# Fitting a nanobody to the helices of prefoldin subunit 1

The target is an arthropod prefoldin subunit 1: MAAIPAPDLELKKAFQELQSKMVDTQRKLRLADMQIESHYISIRKSNIANSVISSYPADTRMYDSVGRMFLLSNKKAAKAKLEARNKAAEDRINQLVFNKTYLESELRESKDNLRELVATKKAAA

The starting binder is a nanobody (VHH): QVQLVESGGGLVQAEGSLRLSCLVSGDVRYLLVLGWYRQAPGKQREFVARISIIDTTDYADSVRGRFTISKDNSKKTLYLQMGSLQPEDTAVYYCRLENLSPYWGQGTQVTVSS

This is the structural model for those sequences.
């Protein structure tokens, strides 16, 4: 009579898959945090640049980096470009925060499922 | 709408230890940079320590090695473990959250006696 496939193998496989999902979710959370900080650093640099630009006379000649070239600009346009860049970075941070909320919920559920699976395995032993 | 409430301040003898806490409450969806600042009587408010969303820490030279900043994201709580306290550490300690705009707590008094 052939041995019944052990529930141990199905539980072990489910356990390994759950652990792998948790590790992957944690990695995604860490990556999102790194991206959030990167955008924050960009905003801080823009704020410093904006403060420096504000200290110049209104008619100060300024240049924008466009690809591998520099184009003549002015104080008002330089500040507007920095502000638009900051708004885009803030929007990206908000998007990343929303994504994190979902991932944190999934991680919490996976931790609860793993805890229960371990308890089930111990009770079966 | 966002509130920061410090606790754990008090009177402690020199070489003693104290742990400060700061609870962040209100409509806060992430904790980008959390930090501690202090202001001694007659002095400007000065930086003490900060911790970023990716747990990068930075310390003022005057406290490096003696103070440890940490946080608990699930409790939205910032901590400052202060060791080897000296009378010069006497100040009002403020919690700060920078989420693109700064938020400040009301402060907690730390007094170190000799």
């Amino acid at each position: 009579m052939a041995a019944i496939p052990a529930p141990d193998l199905e539980l072990k496989k489910a356990f390994q898959e759950l652990q792998s999902k948790m590790v992957d979710t944690q990695r995604k959370l860490r990556l999102a945090d790194m991206q959030i900080e990167s955008h924050y650093i960009s905003i801080r640099k823009s704020n410093i640049a904006n403060s420096v630009i504000s200290s110049y006379p209104a008619d100060t000649r300024m240049y924008d980096s466009v690809g591998r070239m520099f184009l003549l600009s002015n104080k008002k346009a330089a500040k507007a470009k920095l502000e638009a860049r900051n708004k885009a970075a803030e929007d990206r941070i908000n998007q990343l925060v929303f994504n994190k909320t979902y991932l944190e919920s999934e991680l919490r559920e996976s931790k609860d499922n793993l805890r229960e699976l371990v308890a089930t395995k111990k009770a079966a032993a | 709408q966002v509130q920061l409430v410090e606790s754990g301040g008090g009177l402690v003898q020199a070489e003693g230890s104290l742990r400060l806490s700061c609870l962040v409450s209100g409509d806060v969806r992430y904790l980008l940079v959390l930090g501690w600042y202090r202001q001694a009587p007659g002095k400007q408010r000065e930086f003490v320590a900060r911790i970023s969303i990716i747990d990068t820490t930075d310390y003022a030279d005057s406290v490096r090695g003696r103070f440890t900043i940490s946080k608990d994201n699930s409790k939205k709580t910032l901590y400052l473990q202060m060791g080897s306290l000296q009378p010069e550490d006497t100040a009002v300690y403020y919690c700060r959250l920078e989420n693109l705009s700064p938020y400040w707590g009301q402060g907690t008094q730390v007094t170190v006696s000799s």

The site is a helical surface. The binder's CDR1 loop meets target Tyr40, Ile93 and Val97, CDR2 covers Asp33, Met34, Ile36 and Glu37, and CDR3 reaches Tyr40 and Glu90. Numbering is sequential along each chain and follows no antibody scheme.

Every structure here, and every gain, loss or tie, is a computational estimate. Each mutant carries one or more swaps in the binder and is compared with the baseline, the best design up to that point.

## The loops around target Tyr40 and Glu37

Does Leu32Phe + Val33Asn + Leu100Met loosen the binder's hold? Yes, the predicted hold is greatly reduced. In the baseline, binder Leu32 and Val33 rest against target Tyr40, and Leu100 against target Glu90. The mutant has no reliable placement. Added bulk at 32 or a polar amide at 33 may disturb the greasy seat for the tyrosine ring, but the swaps can't be judged separately.

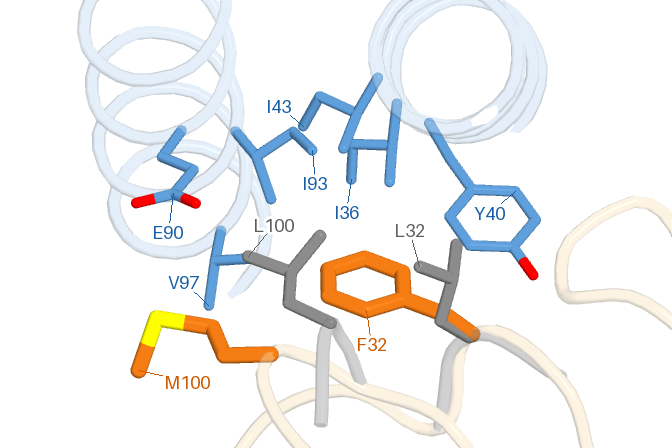
Leu100Met and Leu32Phe are overlaid on the baseline pose near target Tyr40, Ile43 and Ile93, with old side chains gray, new ones orange and target residues blue. Each close-up shows one of several predicted models, with close polar atoms joined by dashes; the text goes by what most predictions agree on, which may be fewer bonds.

Is Ile54Ala an upgrade for binding? Yes, it's a predicted upgrade, and it becomes the baseline. Alanine touches the same target residues as isoleucine did: Asp33, Met34 and Glu37. Binder Thr56 gains a hydrogen bond to Glu37, while Ile53 loses touch with it. A methyl group is apparently enough here, and shedding the branched side chain may let CDR2 settle more comfortably against the helix.

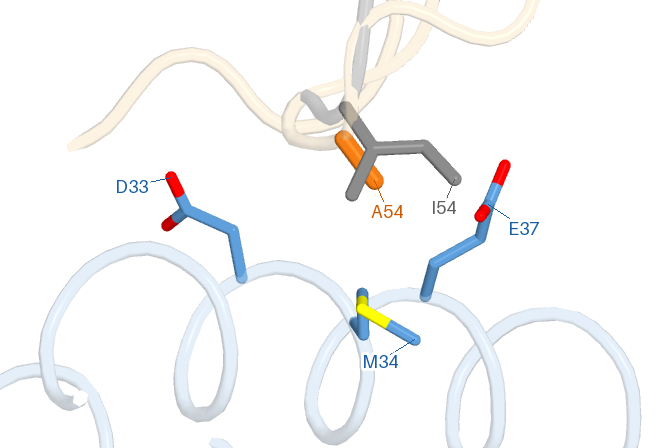
Ile54Ala sits beside target Asp33, Met34 and Glu37.

Would you agree that Arg50Ser + Ala54Val + Thr56Gln + Leu100Val makes a better binder? The prediction disagrees: it binds far worse, with no trustworthy pose. Binder Arg50 has no steady target contact to lose. However, valine puts branching back at 54, glutamine replaces the hydroxyl that bonds to target Glu37, and a shorter residue at 100 may fall short of target Glu90. Any of these could contribute.

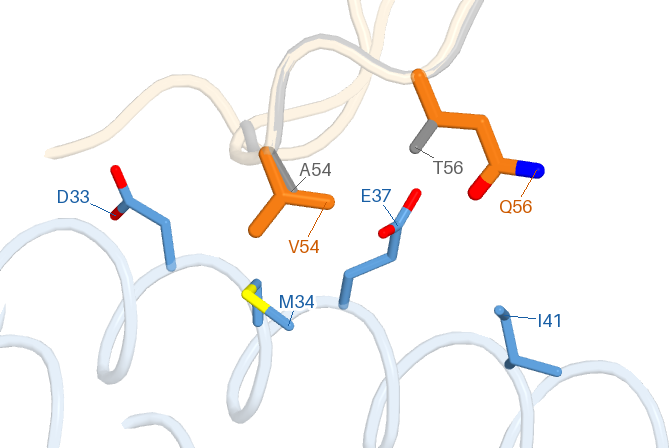
Ala54Val and Thr56Gln are overlaid on the baseline pose by target Asp33, Met34, Glu37 and Ile41.

Is it true that Arg29Lys + Arg96Trp + Glu98Asp impairs recognition of the target? Not true; predicted recognition improves, and all three swaps enter the baseline. Binder Asp98 keeps glutamate's hydrogen bond to target Tyr40, now also nestles against that residue, and forms a salt bridge with target Arg44. Position 29 only grazes target Val97 either way, and 96 makes no steady contact before or after. The shorter acid is the likeliest explanation, though it is never tested alone.

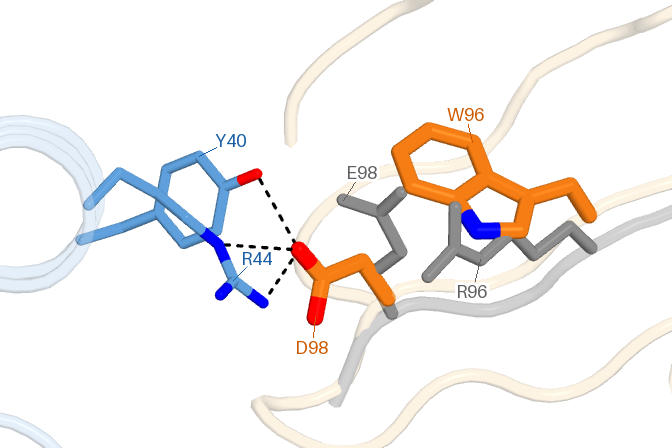
Glu98Asp and Arg96Trp are shown with target Tyr40 and Arg44.

## CDR2 and the acidic patch

Does Ser52Asp affect how the binder binds? It seems to: predicted binding weakens sharply, and the complex can't be modelled with confidence. Binder Ser52 touches and hydrogen bonds to target Glu37. Aspartate sets a negative charge beside that carboxylate, so repulsion is the natural inference.

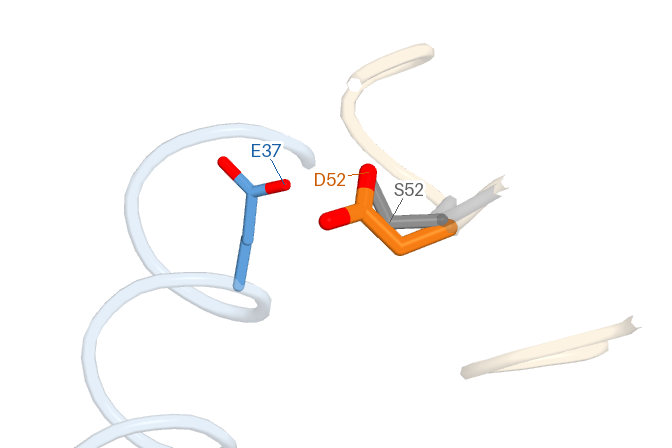
Ser52Asp is overlaid on the baseline pose next to target Glu37.

Will Lys29Gly + Val33Ile + Ala54His + Leu100Met let the binder engage more strongly? No, it is expected to engage far less strongly, and no dependable pose emerges. Histidine brings a ring into alanine's spot by target Asp33, Met34 and Glu37, so crowding is plausible. The other swaps confuse the matter: they loosen the backbone at 29, add bulk against target Tyr40, and replace a leucine that now touches target Ile43 as well as Glu90.

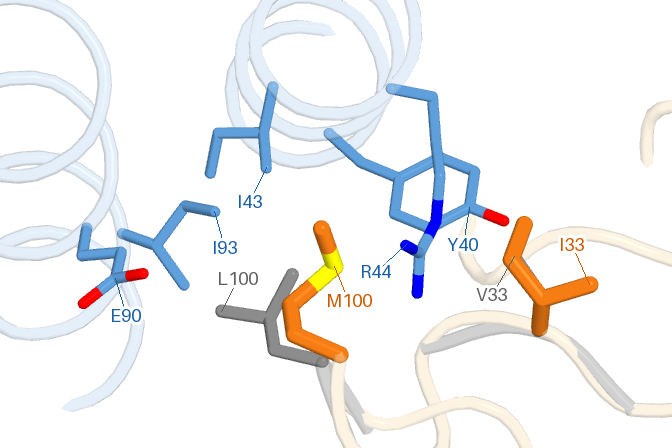
Leu100Met and Val33Ile are overlaid on the baseline pose near target Tyr40, Ile43 and Glu90.

Does Leu32Ile + Ala54Trp + Thr56Asp + Asp98Phe reduce the hold on the target? Yes, the modelled hold drops steeply, leaving the binder's position uncertain. Tryptophan is enormous next to alanine, Asp56 puts an acid where threonine bonded to target Glu37, and Phe98 can supply neither the hydrogen bond to target Tyr40 nor the salt bridge to Arg44. Even the mild swap at 32 reshapes a Tyr40 contact.

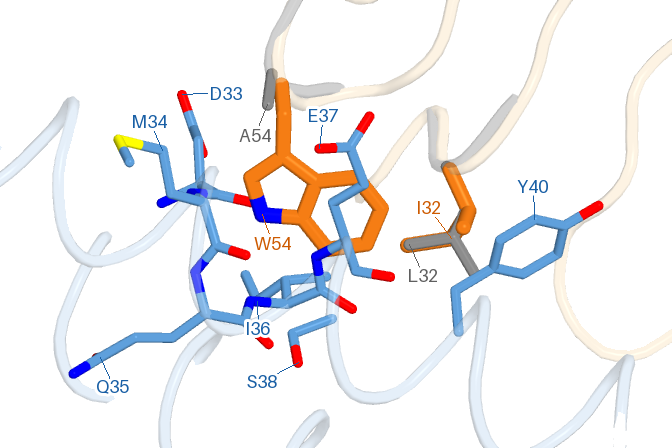
Ala54Trp and Leu32Ile are overlaid on the baseline pose along the target helix from Asp33 to Tyr40.

## CDR1 and CDR3 at target Tyr40

Is Tyr30His + Leu32Ile + Asp98Glu an upgrade on the baseline? No, it's a large predicted downgrade. The binder is modelled in a different pose altogether. Position 30 leaves target Val97 to hydrogen bond with Glu116, position 32 trades target Tyr40 for Leu11 and Leu117, and position 98 gives up target Tyr40 and Arg44 for Pro7. The swaps look conservative, yet together they seem to undo the fit at the original site.

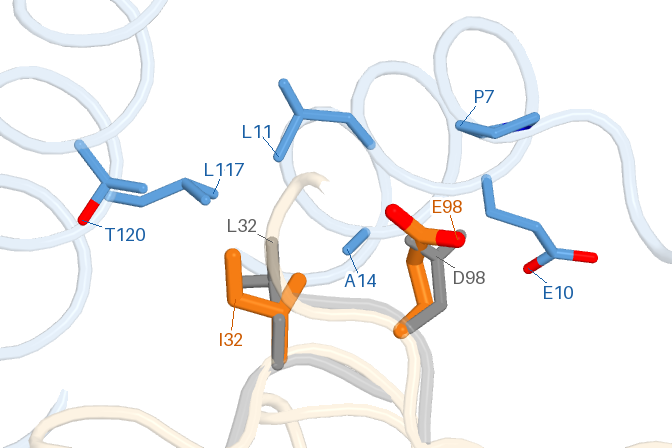
Asp98Glu and Leu32Ile appear with the old binder laid onto the mutant's pose, near target Pro7, Leu11 and Leu117.

Would you agree that Leu32His + Ile53Arg + Asp98Thr binds better? The prediction disagrees; it binds much worse and finds no convincing placement. Binder Ile53 lies against target Asp33 and Ile36. Arginine might seem a good partner for the aspartate, but may suit the hydrophobic Ile36 poorly. Meanwhile, His32 makes a contact with target Tyr40 more polar, and Thr98 removes the charge that pairs with target Arg44.

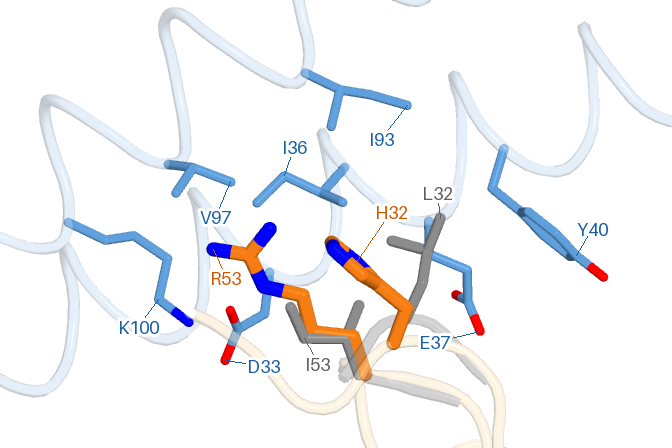
Ile53Arg and Leu32His are overlaid on the baseline pose among target Asp33, Ile36, Tyr40 and Val97.

Is it true that Ile53Leu + Asp98Glu + Asn99Tyr impairs recognition? True, predicted recognition suffers badly, and the pose is unresolved. Leucine shifts the branch point against target Asp33 and Ile36, glutamate lengthens the acid facing target Tyr40 and Arg44, and tyrosine enlarges a position with no steady contact. Earlier baselines dock well with Glu98, so the old contacts don't readily explain a loss this large.

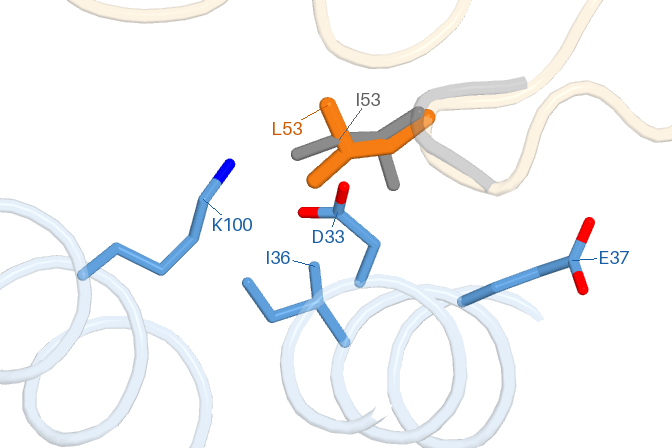
Ile53Leu is overlaid on the baseline pose near target Asp33, Ile36 and Glu37.

## Side chains facing target Glu37

Does Ala54Phe + Thr56Lys + Asp98Tyr affect binding? It seems to: computed binding falls a long way, with no credible pose. Lysine could in principle pair with target Glu37, as binder Thr56 does through a hydrogen bond. But it arrives with a bulky ring at 54 and the loss of the acid facing target Arg44, either of which could mask a benefit.

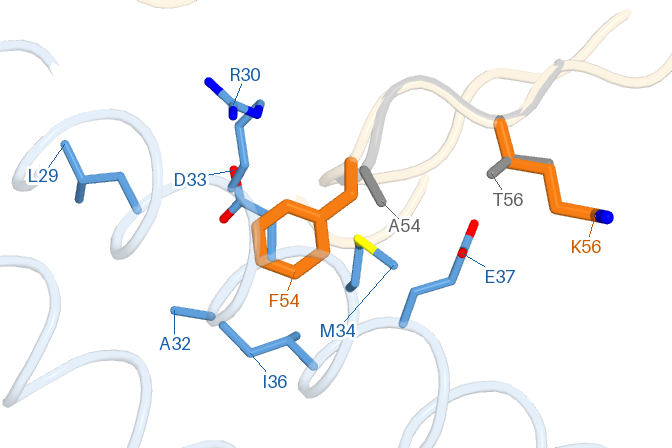
Ala54Phe and Thr56Lys are overlaid on the baseline pose by target Asp33, Met34 and Glu37.

Will Ser52Lys + Thr56Lys + Leu100Glu make the binder engage more strongly? No, far less strongly by prediction, and again it can't be placed reliably. Both hydroxyls that bond to target Glu37 give way to long, flexible lysines. Glu100 also puts an acid beside target Glu90 and the greasy Ile43. Opposite charge at Glu37, if it helps at all, isn't enough in this combination.

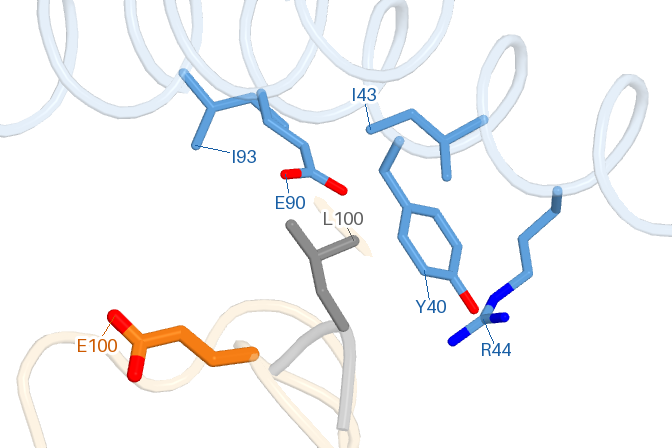
Leu100Glu is overlaid on the baseline pose among target Tyr40, Ile43, Arg44 and Glu90.

Does Ser52Tyr reduce the binder's hold? No, the predicted hold is about the same, so the baseline keeps its serine. Tyrosine gives up the hydrogen bond to target Glu37 but lies against both Glu37 and Tyr40. Binder Ile53 regains contact with Glu37, and the backbone of Ala54 hydrogen bonds to it. These gains appear to offset the loss. Position 52 evidently has room, which suggests that aspartate's trouble was charge rather than size.

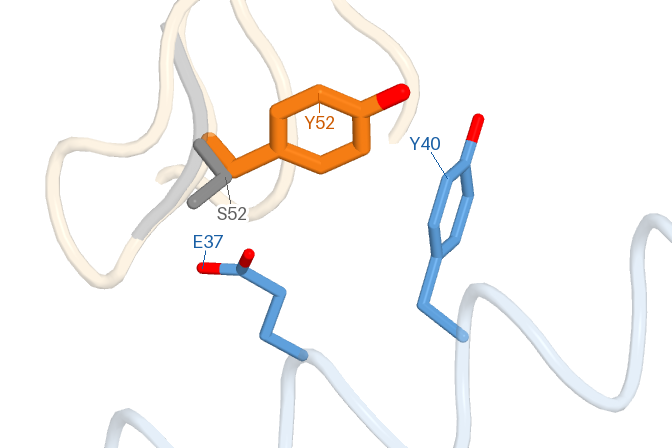
Ser52Tyr is shown beside target Glu37 and Tyr40.

## The hydrophobic surface around target Ile43 and Ile93

Is Tyr30Thr + Ile53Thr + Asp98Ser + Leu100Ile an upgrade? No, it's a steep predicted downgrade, and the binder moves to another pose. Thr30 and Thr53 hydrogen bond to target Glu10 and Glu116 respectively, Ser98 just brushes target Asn113, and Ile100 settles among target residues including Ala14, Leu18 and Leu114. Trimming the side chains that met target Val97, Ile36 and Tyr40 probably leaves too little to anchor the original pose.

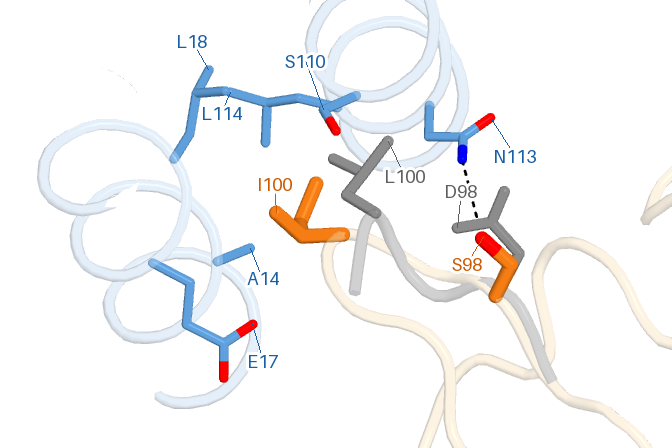
Leu100Ile and Asp98Ser appear with the old binder laid onto the mutant's pose, near target Ala14, Leu18, Asn113 and Leu114.

Would you agree that Val33Tyr + Ala54Val + Leu100Phe is a better binder? The prediction disagrees; it binds far worse, although it stays at the site. Binder Tyr33 still touches target Tyr40 and adds a hydrogen bond to Glu37, while Phe100 leaves target Glu90 to lie against Tyr40, Ile43 and Ile93. But binder Ser52 and Thr56 lose their bonds to Glu37, Val54 loses touch with it as Ile53 gains it, and Asp98 no longer presses against Tyr40. The larger side chains seem to displace better interactions than they add.

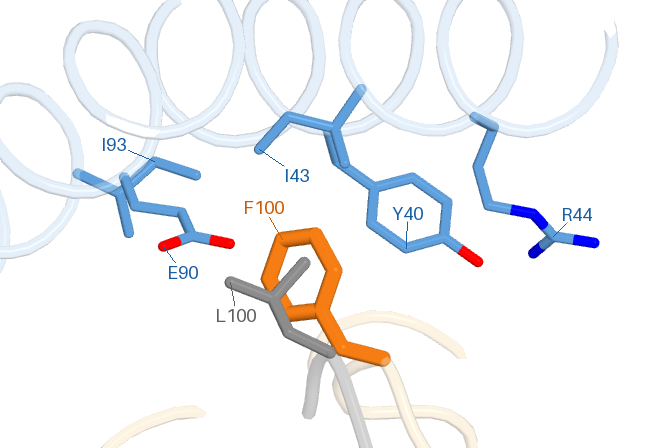
Leu100Phe is shown among target Tyr40, Ile43, Glu90 and Ile93.

Is it true that Leu32Tyr + Ser52Tyr + Thr57Ile + Ser101Pro impairs recognition? Not true; predicted recognition improves, and this mutant becomes the baseline. Binder position 32 moves from target Tyr40 to the hydrophobic Ile36, Ile93 and Val97, a good surface for an aromatic ring. Tyr52 trades serine's hydrogen bond for contact with target Glu37, Tyr40 and Ile41. Binder Tyr30 now touches target Lys100 and hydrogen bonds to Glu104 and the Thr101 backbone, while binder Leu100 leaves target Glu90.

Since Ser52Tyr alone is neutral, the gain probably involves the other swaps. Tyr32 is the visible candidate, but Ile57 and Pro101, which like their predecessors make no steady contact, could help by shaping the loops.

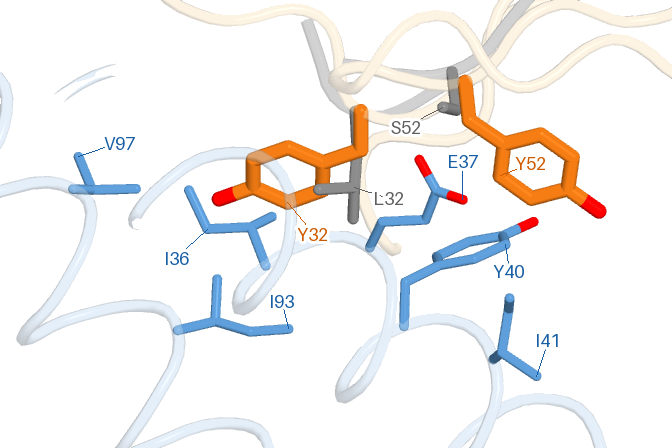
Leu32Tyr and Ser52Tyr are shown with target Ile36, Glu37, Tyr40, Ile41, Ile93 and Val97.

## What this target wants

That mutant is the best design overall, with a confidently modelled interface and far better predicted binding than the start. It carries Arg29Lys + Leu32Tyr + Ser52Tyr + Ile54Ala + Thr57Ile + Arg96Trp + Glu98Asp + Ser101Pro.

Its sequence is: QVQLVESGGGLVQAEGSLRLSCLVSGDVKYLYVLGWYRQAPGKQREFVARIYIADTIDYADSVRGRFTISKDNSKKTLYLQMGSLQPEDTAVYYCWLDNLPPYWGQGTQVTVSS

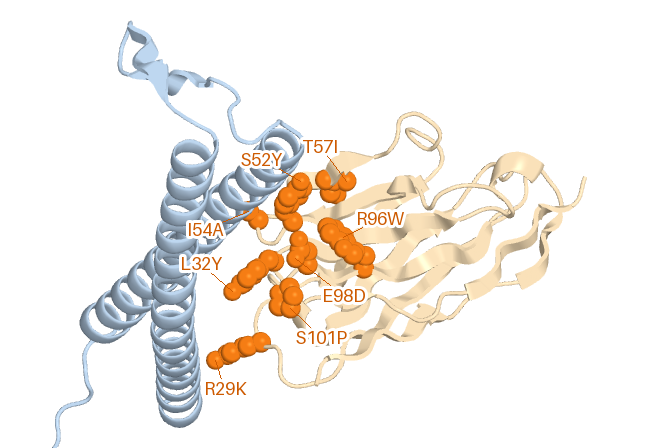
The whole final complex shows the target in pale blue and the binder in pale orange, with side chains that differ from the start as orange spheres.

Around target Glu37, the predictions favor a small residue at binder 54, a hydrogen-bonding threonine at 56, and serine or tyrosine at 52, with the hydrophobic Ile53 against target Asp33 and Ile36. Around target Tyr40, they favor a compact valine at binder 33, leucine at 100, and a short acid at 98. That acid's bond to Tyr40 persists in the final model, whereas its salt bridge to Arg44 is no longer seen. Tyrosines at binder 30 and 32 cover target Ile93 and Val97, with Tyr30 also bonding to Glu104.

The clearest thing to avoid is an acid at binder 52, beside target Glu37. The predictions also lean against bulk at 54, an acid at 100 and removing the acid at 98, though most of that evidence comes from combined swaps.